Mutating a minibinder against a bacterial RidA family protein

The target is a bacterial RidA family protein: MALSKKRKPARRKSARQEISVPGLNPPISHYTDAVRFGNLLFLSGLAPLDAKGRLVGGSDPAKQTLKIFRNMKRILDAAGVGFGDVLKVTVYLTHIADRPKINPVRQAFFGKSRPASTLVEVSNLVIPGMRVEIEAVVGLPD

The starting binder is a 70-residue minibinder: MNTDFTIKNSSDKGVFAMLAMVAKGDIDLAQEFIKPVTKFYDAEEDGGSDEVKQKYLDKMSAVAKKFAAQ

Co-folded model of the target and the binder:
Amino acid sequence: MALSKKRKPARRKSARQEISVPGLNPPISHYTDAVRFGNLLFLSGLAPLDAKGRLVGGSDPAKQTLKIFRNMKRILDAAGVGFGDVLKVTVYLTHIADRPKINPVRQAFFGKSRPASTLVEVSNLVIPGMRVEIEAVVGLPD
Amino acid sequence: MNTDFTIKNSSDKGVFAMLAMVAKGDIDLAQEFIKPVTKFYDAEEDGGSDEVKQKYLDKMSAVAKKFAAQ
């Protein structure tokens, strides 16, 4: 009996999809706003920038975090899901002491939902004056 | 002492009220508050009318008044 090594499952044609969301700042590097793979959506790191790429919130990390979650909401809305569907967040701070300033903003958006979370300090972020950047992985309904 | 929680502009007062709600542990009210806050700032950035912006300022104020009444 010969083992059938010739039959391979067909590659799923639309398993990976790049997503661009209107109303966000244009990409400043080689990335898209999100990538969908099956029922998962991987968001690019979100910065506190308006649609013209200007920093929102000044030097206030709470105001910057508010803008980041407003940007995230645009992606979530476009995908037909909400903050309760977010599986994982990673929070990058330039100053670890900002954690108590930004966490209440996070709690206001997520409410009872508690995504998996990493929060770390980094030496720098890409836009001068940025204190916060947040990326996420989101679950989509089948 | 001013106990008027009417939100008259979008600047620091909106963010301050939200932070106060969370600090008091009222996460449900903070979540109710963040919805009109988000709509107000989006309207401001997107060039929304004064009427639309005022609508969401009024909704923010209504939630802030619930908070003050606790």
């Amino acid at each position: 009996m010969a083992l059938s090594k010739k039959r391979k499952p067909a590659r799923r044609k639309s398993a990976r999809q790049e997503i661009s969301v209107p109303g966000l700042n244009p990409p400043i590097s080689h990335y898209t706003d999100a990538v969908r793979f099956g029922n998962l959506l991987f968001l690019s790191g979100l910065a506190p920038l308006d649609a013209k790429g200007r920093l929102v919130g000044g030097s206030d990390p709470a105001k910057q975090t508010l803008k980041i979650f407003r940007n995230m909401k645009r992606i979530l809305d476009a995908a037909g899901v909400g903050f309760g569907d977010v599986l994982k967040v990673t929070v990058y701070l330039t100053h670890i002491a900002d954690r108590p300033k930004i966490n209440p903003v996070r709690q206001a958006f997520f409410g009872k939902s508690r995504p998996a979370s990493t929060l770390v300090e980094v030496s720098n972020l890409v836009i001068p004056g940025m204190r916060v950047e947040i990326e996420a992985v989101v679950g989509l309904p089948d | 002492m001013n106990t008027d929680f009417t939100i008259k502009n979008s600047s620091d007062k909106g963010v301050f009220a939200m932070l106060a709600m969370v600090a008091k542990g009222d996460i449900d009210l903070a979540q109710e508050f963040i919805k009109p806050v988000t709509k107000f700032y989006d309207a401001e950035e997107d060039g929304g009318s004064d009427e639309v912006k005022q609508k969401y300022l009024d909704k923010m104020s209504a939630v802030a008044k619930k908070f003050a009444a606790q």

All structures and binding outcomes here are predictions from modeled complexes, not measurements.

Does changing Phe33 to Leu give the target a stronger partner than the starting design, our baseline? Phe33 lies in the binder's second helix and makes no steady contact with the target.

Prediction: No, an equivalent one. Leu33 is just as uninvolved, although the binder's Gln31 gains a hydrogen bond to the backbone of target Ala108. Exchanging hydrophobic residues outside the interface seems to matter little. The baseline keeps Phe33.

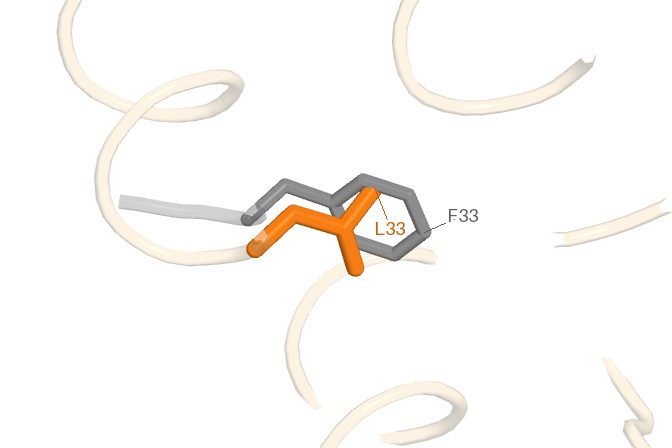
Phe33 to Leu, with the old side chain gray and the new one orange; target residues, blue in close-ups, are too distant to appear here. Here and below, any dashes link polar atoms that lie close in one sampled model; some don't hold up in repeat predictions, and the text doesn't count them.

Is Ile34 to Tyr a gain, a loss or a wash? Ile34, in the second helix, packs against the target's Ala108 and Phe109.

Prediction: A loss. Tyr34 keeps Phe109 and reaches target Lys73 and Phe83, but gives up Ala108. The ring may be too bulky to let the helix sit close. Ile34 stays.

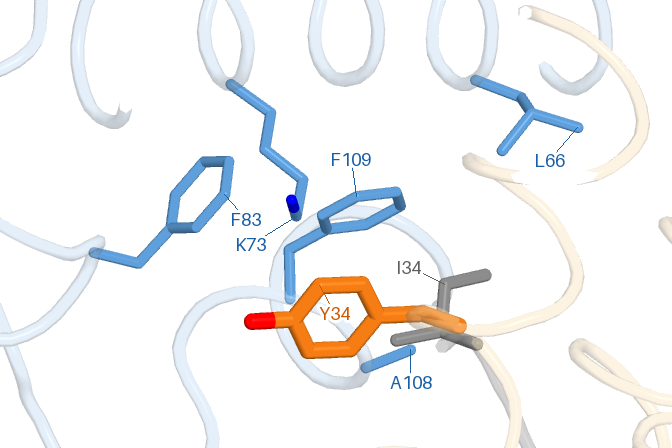
Ile34 to Tyr, with target Leu66, Lys73, Phe83, Ala108 and Phe109.

Is the binder worse than the baseline after Ile34 to Ala? This shortens the side chain resting on target Ala108 and Phe109.

Prediction: No, it binds better. Ala34 touches only Phe109, so the gain does not come from extra contacts of its own. A methyl group probably fits the space more easily, and alanine also favors a helix. This variant becomes the baseline.

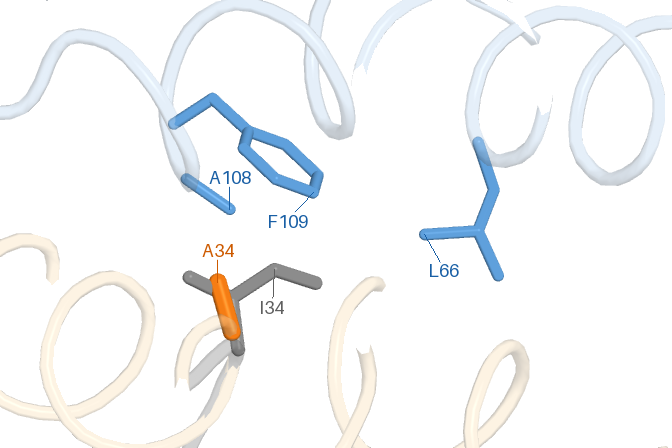
Ile34 to Ala, with target Leu66, Ala108 and Phe109.

Is binding lost with Leu19 to Asp, Ile27 to His and Thr38 to Gln together? Leu19, in the first helix, rests on target Pro104. In the second helix, Ile27 meets target Gln107 and Gly111, and Thr38 meets target Arg70.

Prediction: Yes, binding declines sharply, and the variant has no reliable placement on the target. Replacing hydrophobic contacts with charged or polar groups is a plausible cause, but no single mutation can be blamed. The baseline stands.

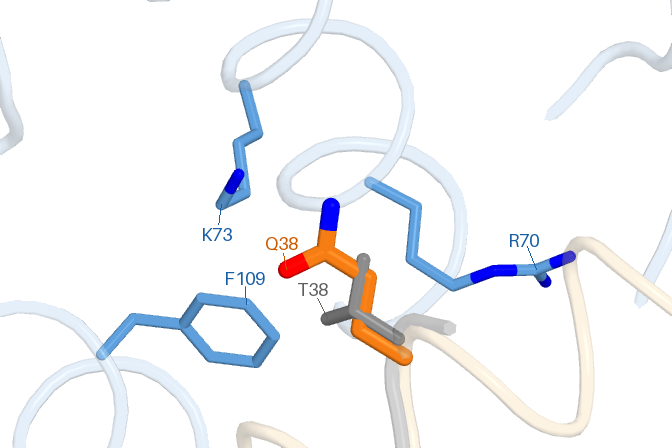
Thr38 to Gln, with target Arg70, Lys73 and Phe109.

Assume Asp12 to Met, Asp28 to Ala and Ala30 to Leu are introduced. Is binding predicted to drop? Asp12, in a loop, packs against target Lys63 and forms a salt bridge with it. In the second helix, Asp28 pairs with target Lys112 and Ala30 sits against target Ala108.

Prediction: Yes, it drops steeply, leaving the binding arrangement uncertain. The variant removes the acidic partners of those lysines and adds bulk at a close contact, and either could be responsible. None of these mutations is kept.

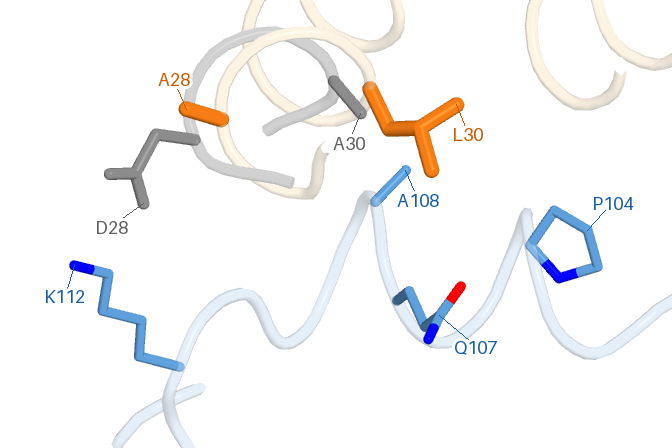
Ala30 to Leu and Asp28 to Ala, with target Pro104, Gln107, Ala108 and Lys112.

Does Val22 to Tyr do anything to binding? Val22, in the first helix, lies against the target's Pro104 and Gln107.

Prediction: Yes, it weakens it greatly. Tyr22 touches the same residues, but the binder's Met18 loses target Val105. The larger ring may prop the helix away from the surface. Val22 is retained.

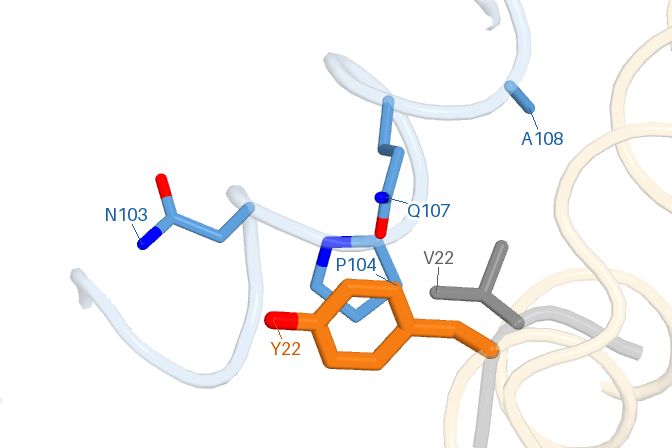
Val22 to Tyr, with target Asn103, Pro104, Gln107 and Ala108.

Would Thr38 to Asp give the target a stronger partner than the baseline? Thr38 packs against the positively charged Arg70 of the target.

Prediction: No, a much weaker one, with no dependable bound structure to inspect. Although its charge complements arginine, aspartate lacks threonine's methyl group and is costly to shield from water, which may count for more here. The baseline is unchanged.

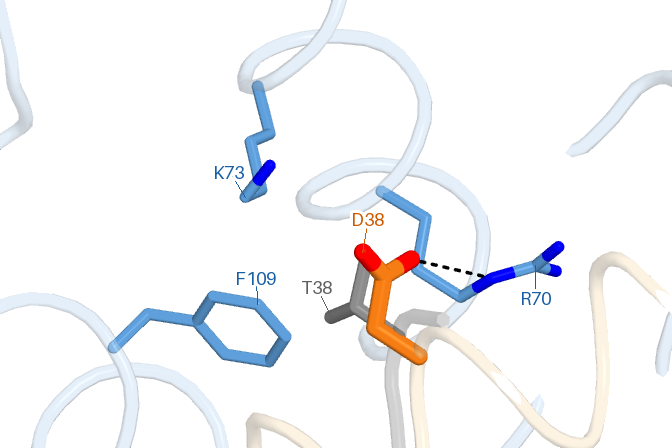
Thr38 to Asp, with target Arg70, Lys73 and Phe109.

What about Ala30 to Lys: gain, loss or wash? The binder's Ala30 is in direct contact with target Ala108.

Prediction: A large loss, and where the binder would sit becomes unclear. An alanine facing another alanine suggests a narrow gap, unsuited to a long, charged side chain. That reading also fits the earlier variant containing Leu30. Ala30 stays.

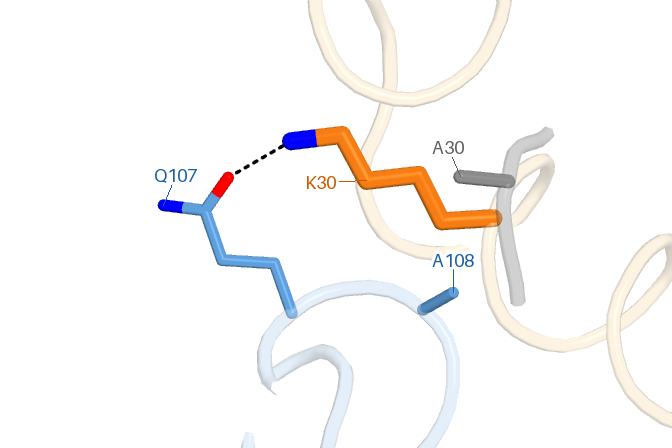
Ala30 to Lys, with target Gln107 and Ala108.

Does Ala34 to Asn make this a worse binder than the baseline? Ala34 rests on the ring of target Phe109.

Prediction: Yes, it binds far worse. Asn34 still touches Phe109, but the binder's Gln31 loses its hydrogen bond to that residue's backbone and packs on target Ala108. Binder Asp12 stops packing against target Lys63, and binder Lys39 moves away from the like charge of target Lys73. A polar amide probably suits this nonpolar spot poorly. Alongside Ile and Tyr, the result suggests position 34 should be both small and nonpolar, so Ala34 remains.

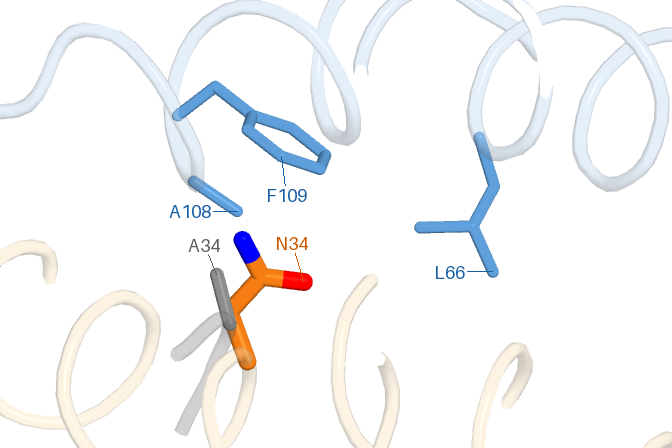
Ala34 to Asn, with target Leu66, Ala108 and Phe109.

Does binding suffer with Leu19 to Tyr, Val37 to Pro and Glu45 to Ala? Leu19 touches target Pro104. In the second helix, Val37 touches target Leu66, while Glu45 lies against target Asp50 and forms salt bridges with target Lys67 and Arg70.

Prediction: Yes, binding falls heavily, and no convincing complex emerges. Proline may disrupt the helix, tyrosine may crowd Pro104, and alanine cannot form salt bridges, but these effects cannot be separated. The variant is set aside.

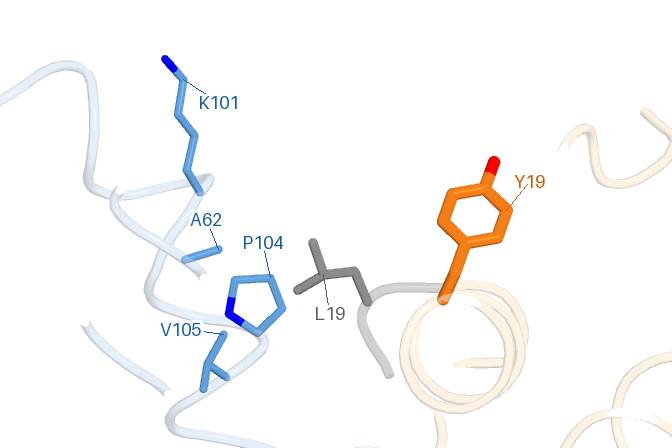
Leu19 to Tyr, laid onto the baseline's pose, with target Ala62, Lys101, Pro104 and Val105.

Suppose we make Asp12 to Glu, Met18 to Phe and Asp42 to Thr. Is binding expected to drop? Asp12 pairs with target Lys63, Met18 in the first helix covers target Val105 and Ala108, and Asp42 in the second forms salt bridges with target Arg70 and Arg74.

Prediction: Yes, by a wide margin, and the binder's position is unresolved. Glu12 preserves the charge, so the rigid ring at 18 and the lost charge at 42 are likelier suspects, though neither is tested alone. The baseline holds.

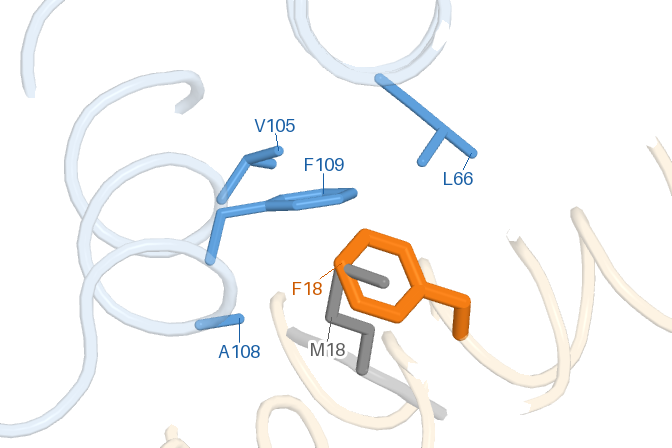
Met18 to Phe, with target Leu66, Val105, Ala108 and Phe109.

Does Gln31 to Ile have any effect on binding? Gln31, in the second helix, packs against target Gly111 and hydrogen-bonds to the backbone of target Phe109.

Prediction: Yes, it weakens it. Ile31 keeps Gly111, but its side chain cannot hydrogen-bond, and the binder shifts. Its Phe16 now meets target Ala62, Lys63 and Leu66, while its Val15 leaves Lys63 and its Met18 leaves target Val105 and Ala108. The hydrogen bond probably helps hold the binder in register. Gln31 is kept.

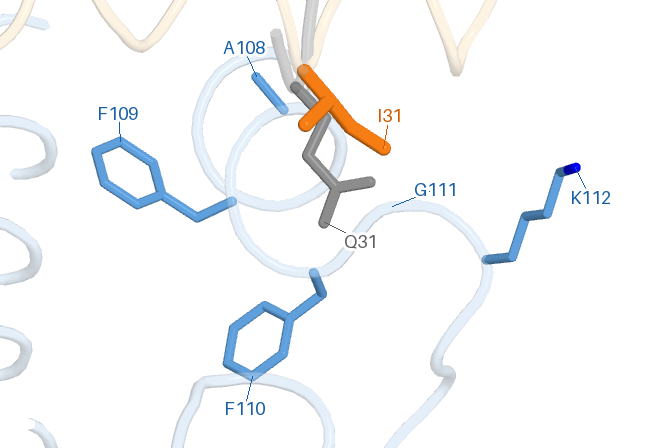
Gln31 to Ile, with target Ala108, Phe109, Phe110, Gly111 and Lys112.

Do Ile27 to Tyr, Gln31 to Ile and Thr38 to Asp together offer the target a stronger partner? In the baseline, Ile27 touches target Gln107 and Gly111, Gln31 engages target Phe109 and Gly111, and Thr38 touches target Arg70.

Prediction: No, a far weaker one, without a trustworthy pose. Ile31 and Asp38 are each unfavorable alone, so this says little about Tyr27. Nothing is carried forward.

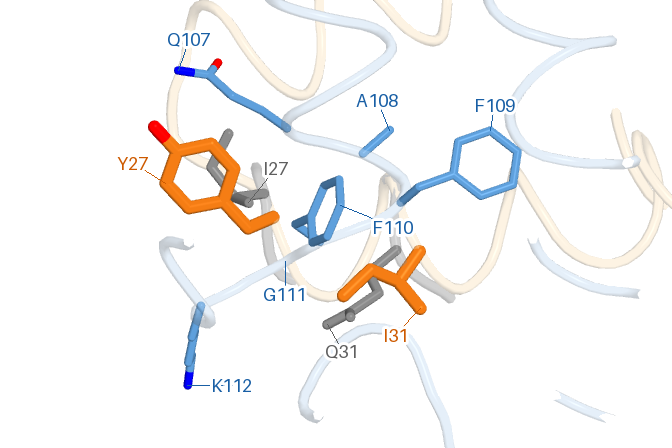
Gln31 to Ile and Ile27 to Tyr, with target Gln107, Ala108, Phe109, Phe110, Gly111 and Lys112.

Would you call Leu19 to Pro a gain, a loss or a wash? Leu19 is the first helix's contact with target Pro104, alongside Val22.

Prediction: A large loss, with no clear way for the binder to dock. Proline lacks the backbone hydrogen that a helix needs, so it probably distorts the segment carrying Met18 and Val22. The baseline keeps Leu19.

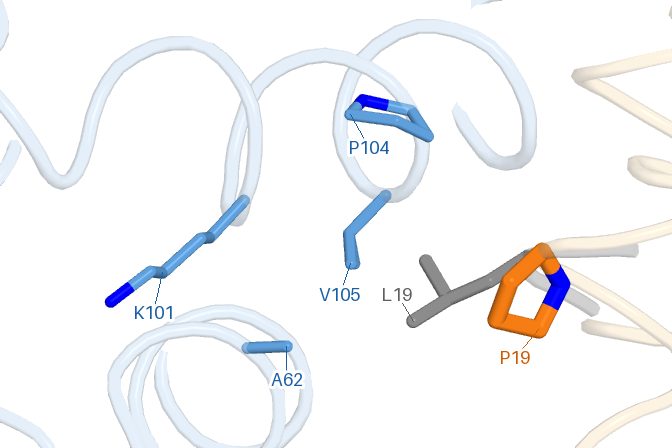
Leu19 to Pro, laid onto the baseline's pose, with target Ala62, Lys101, Pro104 and Val105.

Is the binder any worse after Leu19 to Ala? This trims the side chain facing target Pro104 to a methyl group.

Prediction: No, it binds better. Ala19 still touches Pro104, and the binder's Ala34 now reaches target Ala108. A smaller residue that preserves the helix may let the binder settle closer. This variant is the new baseline.

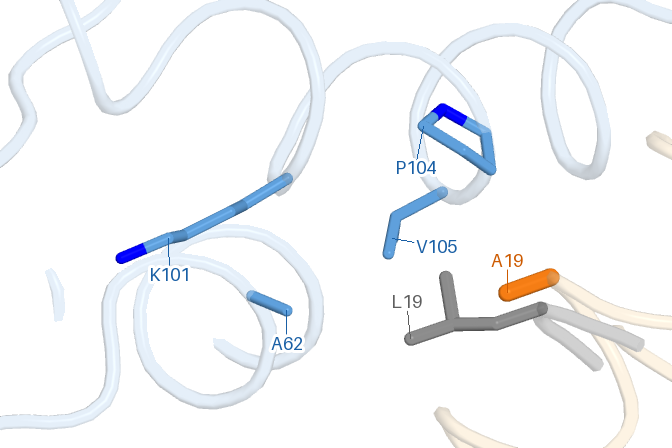
Leu19 to Ala, with target Ala62, Lys101, Pro104 and Val105.

Is binding lost with Lys8 to Glu, Val15 to Ile and Ala19 to Val? Lys8 sits in a loop without lasting target contact. Val15, in the first helix, packs against target Ala62, Lys63 and Leu66, and Ala19 touches target Pro104.

Prediction: No, it is gained. Ile15 and Val19 keep the same partners, and Glu8 makes no steady contact, so the contacts do not explain the improvement. Slightly fuller packing could help, as could extra negative charge on a binder facing lysines and arginines. No mutation can take sole credit, and all three enter the baseline.

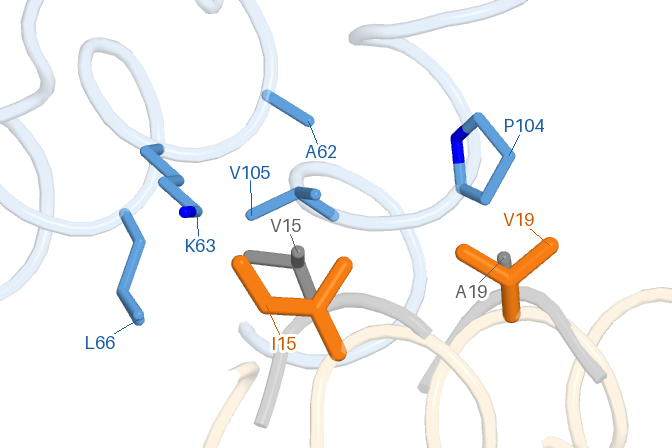
Val15 to Ile and Ala19 to Val, with target Ala62, Lys63, Leu66, Pro104 and Val105.

Assume Thr38 to Asp is introduced into this baseline. Is binding predicted to drop? Thr38 still packs against target Arg70.

Prediction: Yes, it drops sharply. Asp38 does form a salt bridge with Arg70, but the first helix's contacts rearrange. Binder Ile15 loses target Lys63 and Leu66, binder Met18 loses target Val105, and binder Phe16 moves onto target Ala62, Leu66 and Val105. The salt bridge apparently cannot make up for the disturbed packing. Thr38 stays.

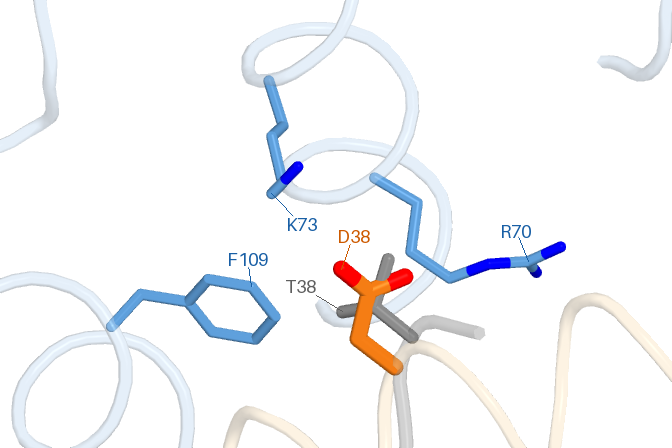
Thr38 to Asp, with target Arg70, Lys73 and Phe109.

Does Val22 to Tyr change binding now that position 19 holds valine? Val22 still rests on target Pro104 and Gln107.

Prediction: Yes, it weakens it severely. Tyr22 keeps those contacts and adds target Asn103, and binder Ile27 gains target Lys112, but binder Ile15 loses target Lys63. As before, the ring seems to disturb packing further along its helix. The baseline keeps Val22.

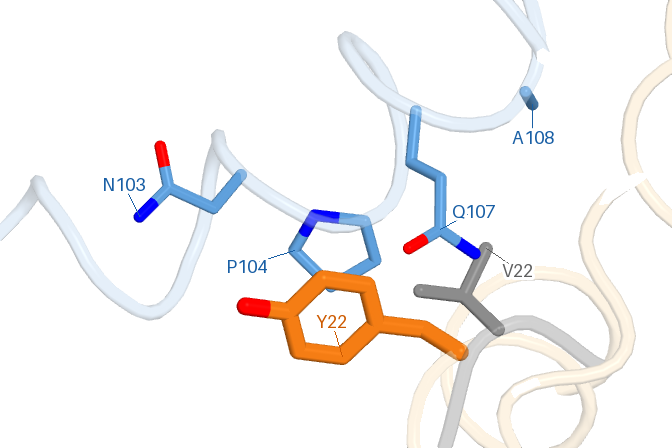
Val22 to Tyr, with target Asn103, Pro104, Gln107 and Ala108.

The best design combines Lys8 to Glu, Val15 to Ile, Leu19 to Val and Ile34 to Ala. Its interface is modeled with confidence, and it is predicted to bind far better than the start.

Its sequence is: MNTDFTIENSSDKGIFAMVAMVAKGDIDLAQEFAKPVTKFYDAEEDGGSDEVKQKYLDKMSAVAKKFAAQ

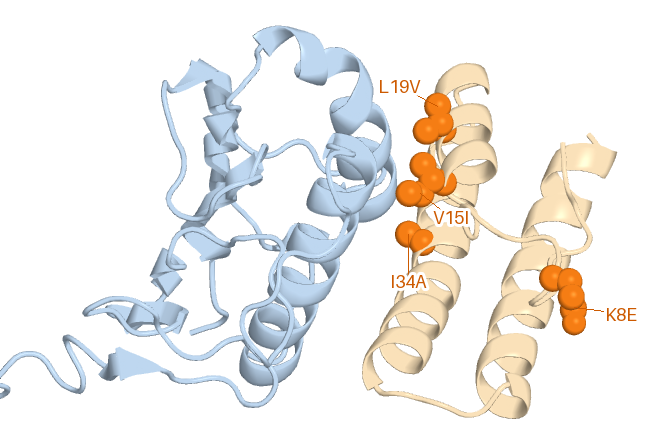
The final complex, with the target pale blue, the binder pale orange and side chains that differ from the start as orange spheres.

The predictions favor compact, nonpolar side chains against the target's helix from Pro104 to Phe109. That means alanine at binder positions 30 and 34, facing Ala108 and, for 34, Phe109; alanine or valine at 19, facing Pro104; and valine at 22, facing Pro104 and Gln107. The modeled packing also rests on binder Met18 against target Val105 and Ala108, Ile27 against target Gly111, Ile15 and Val37 against target Leu66, and Tyr41 against target Leu66 and Arg70.

Among polar residues, the predictions favor Gln31 for its hydrogen bond to the target's backbone and uncharged Thr38 beside target Arg70. They are also consistent with keeping the binder's acidic residues: Asp12 for target Lys63, Asp28 for Lys112, Asp42 for Arg70, and Glu45 for Lys67 and Arg70. These are changed only in combinations, so their individual worth is uncertain.

The predictions disfavor tyrosine at 22 or 34, lysine at 30, isoleucine at 31, asparagine at 34, aspartate at 38 and proline within the first helix. On this target, they reward a close fit more than larger side chains or added contacts.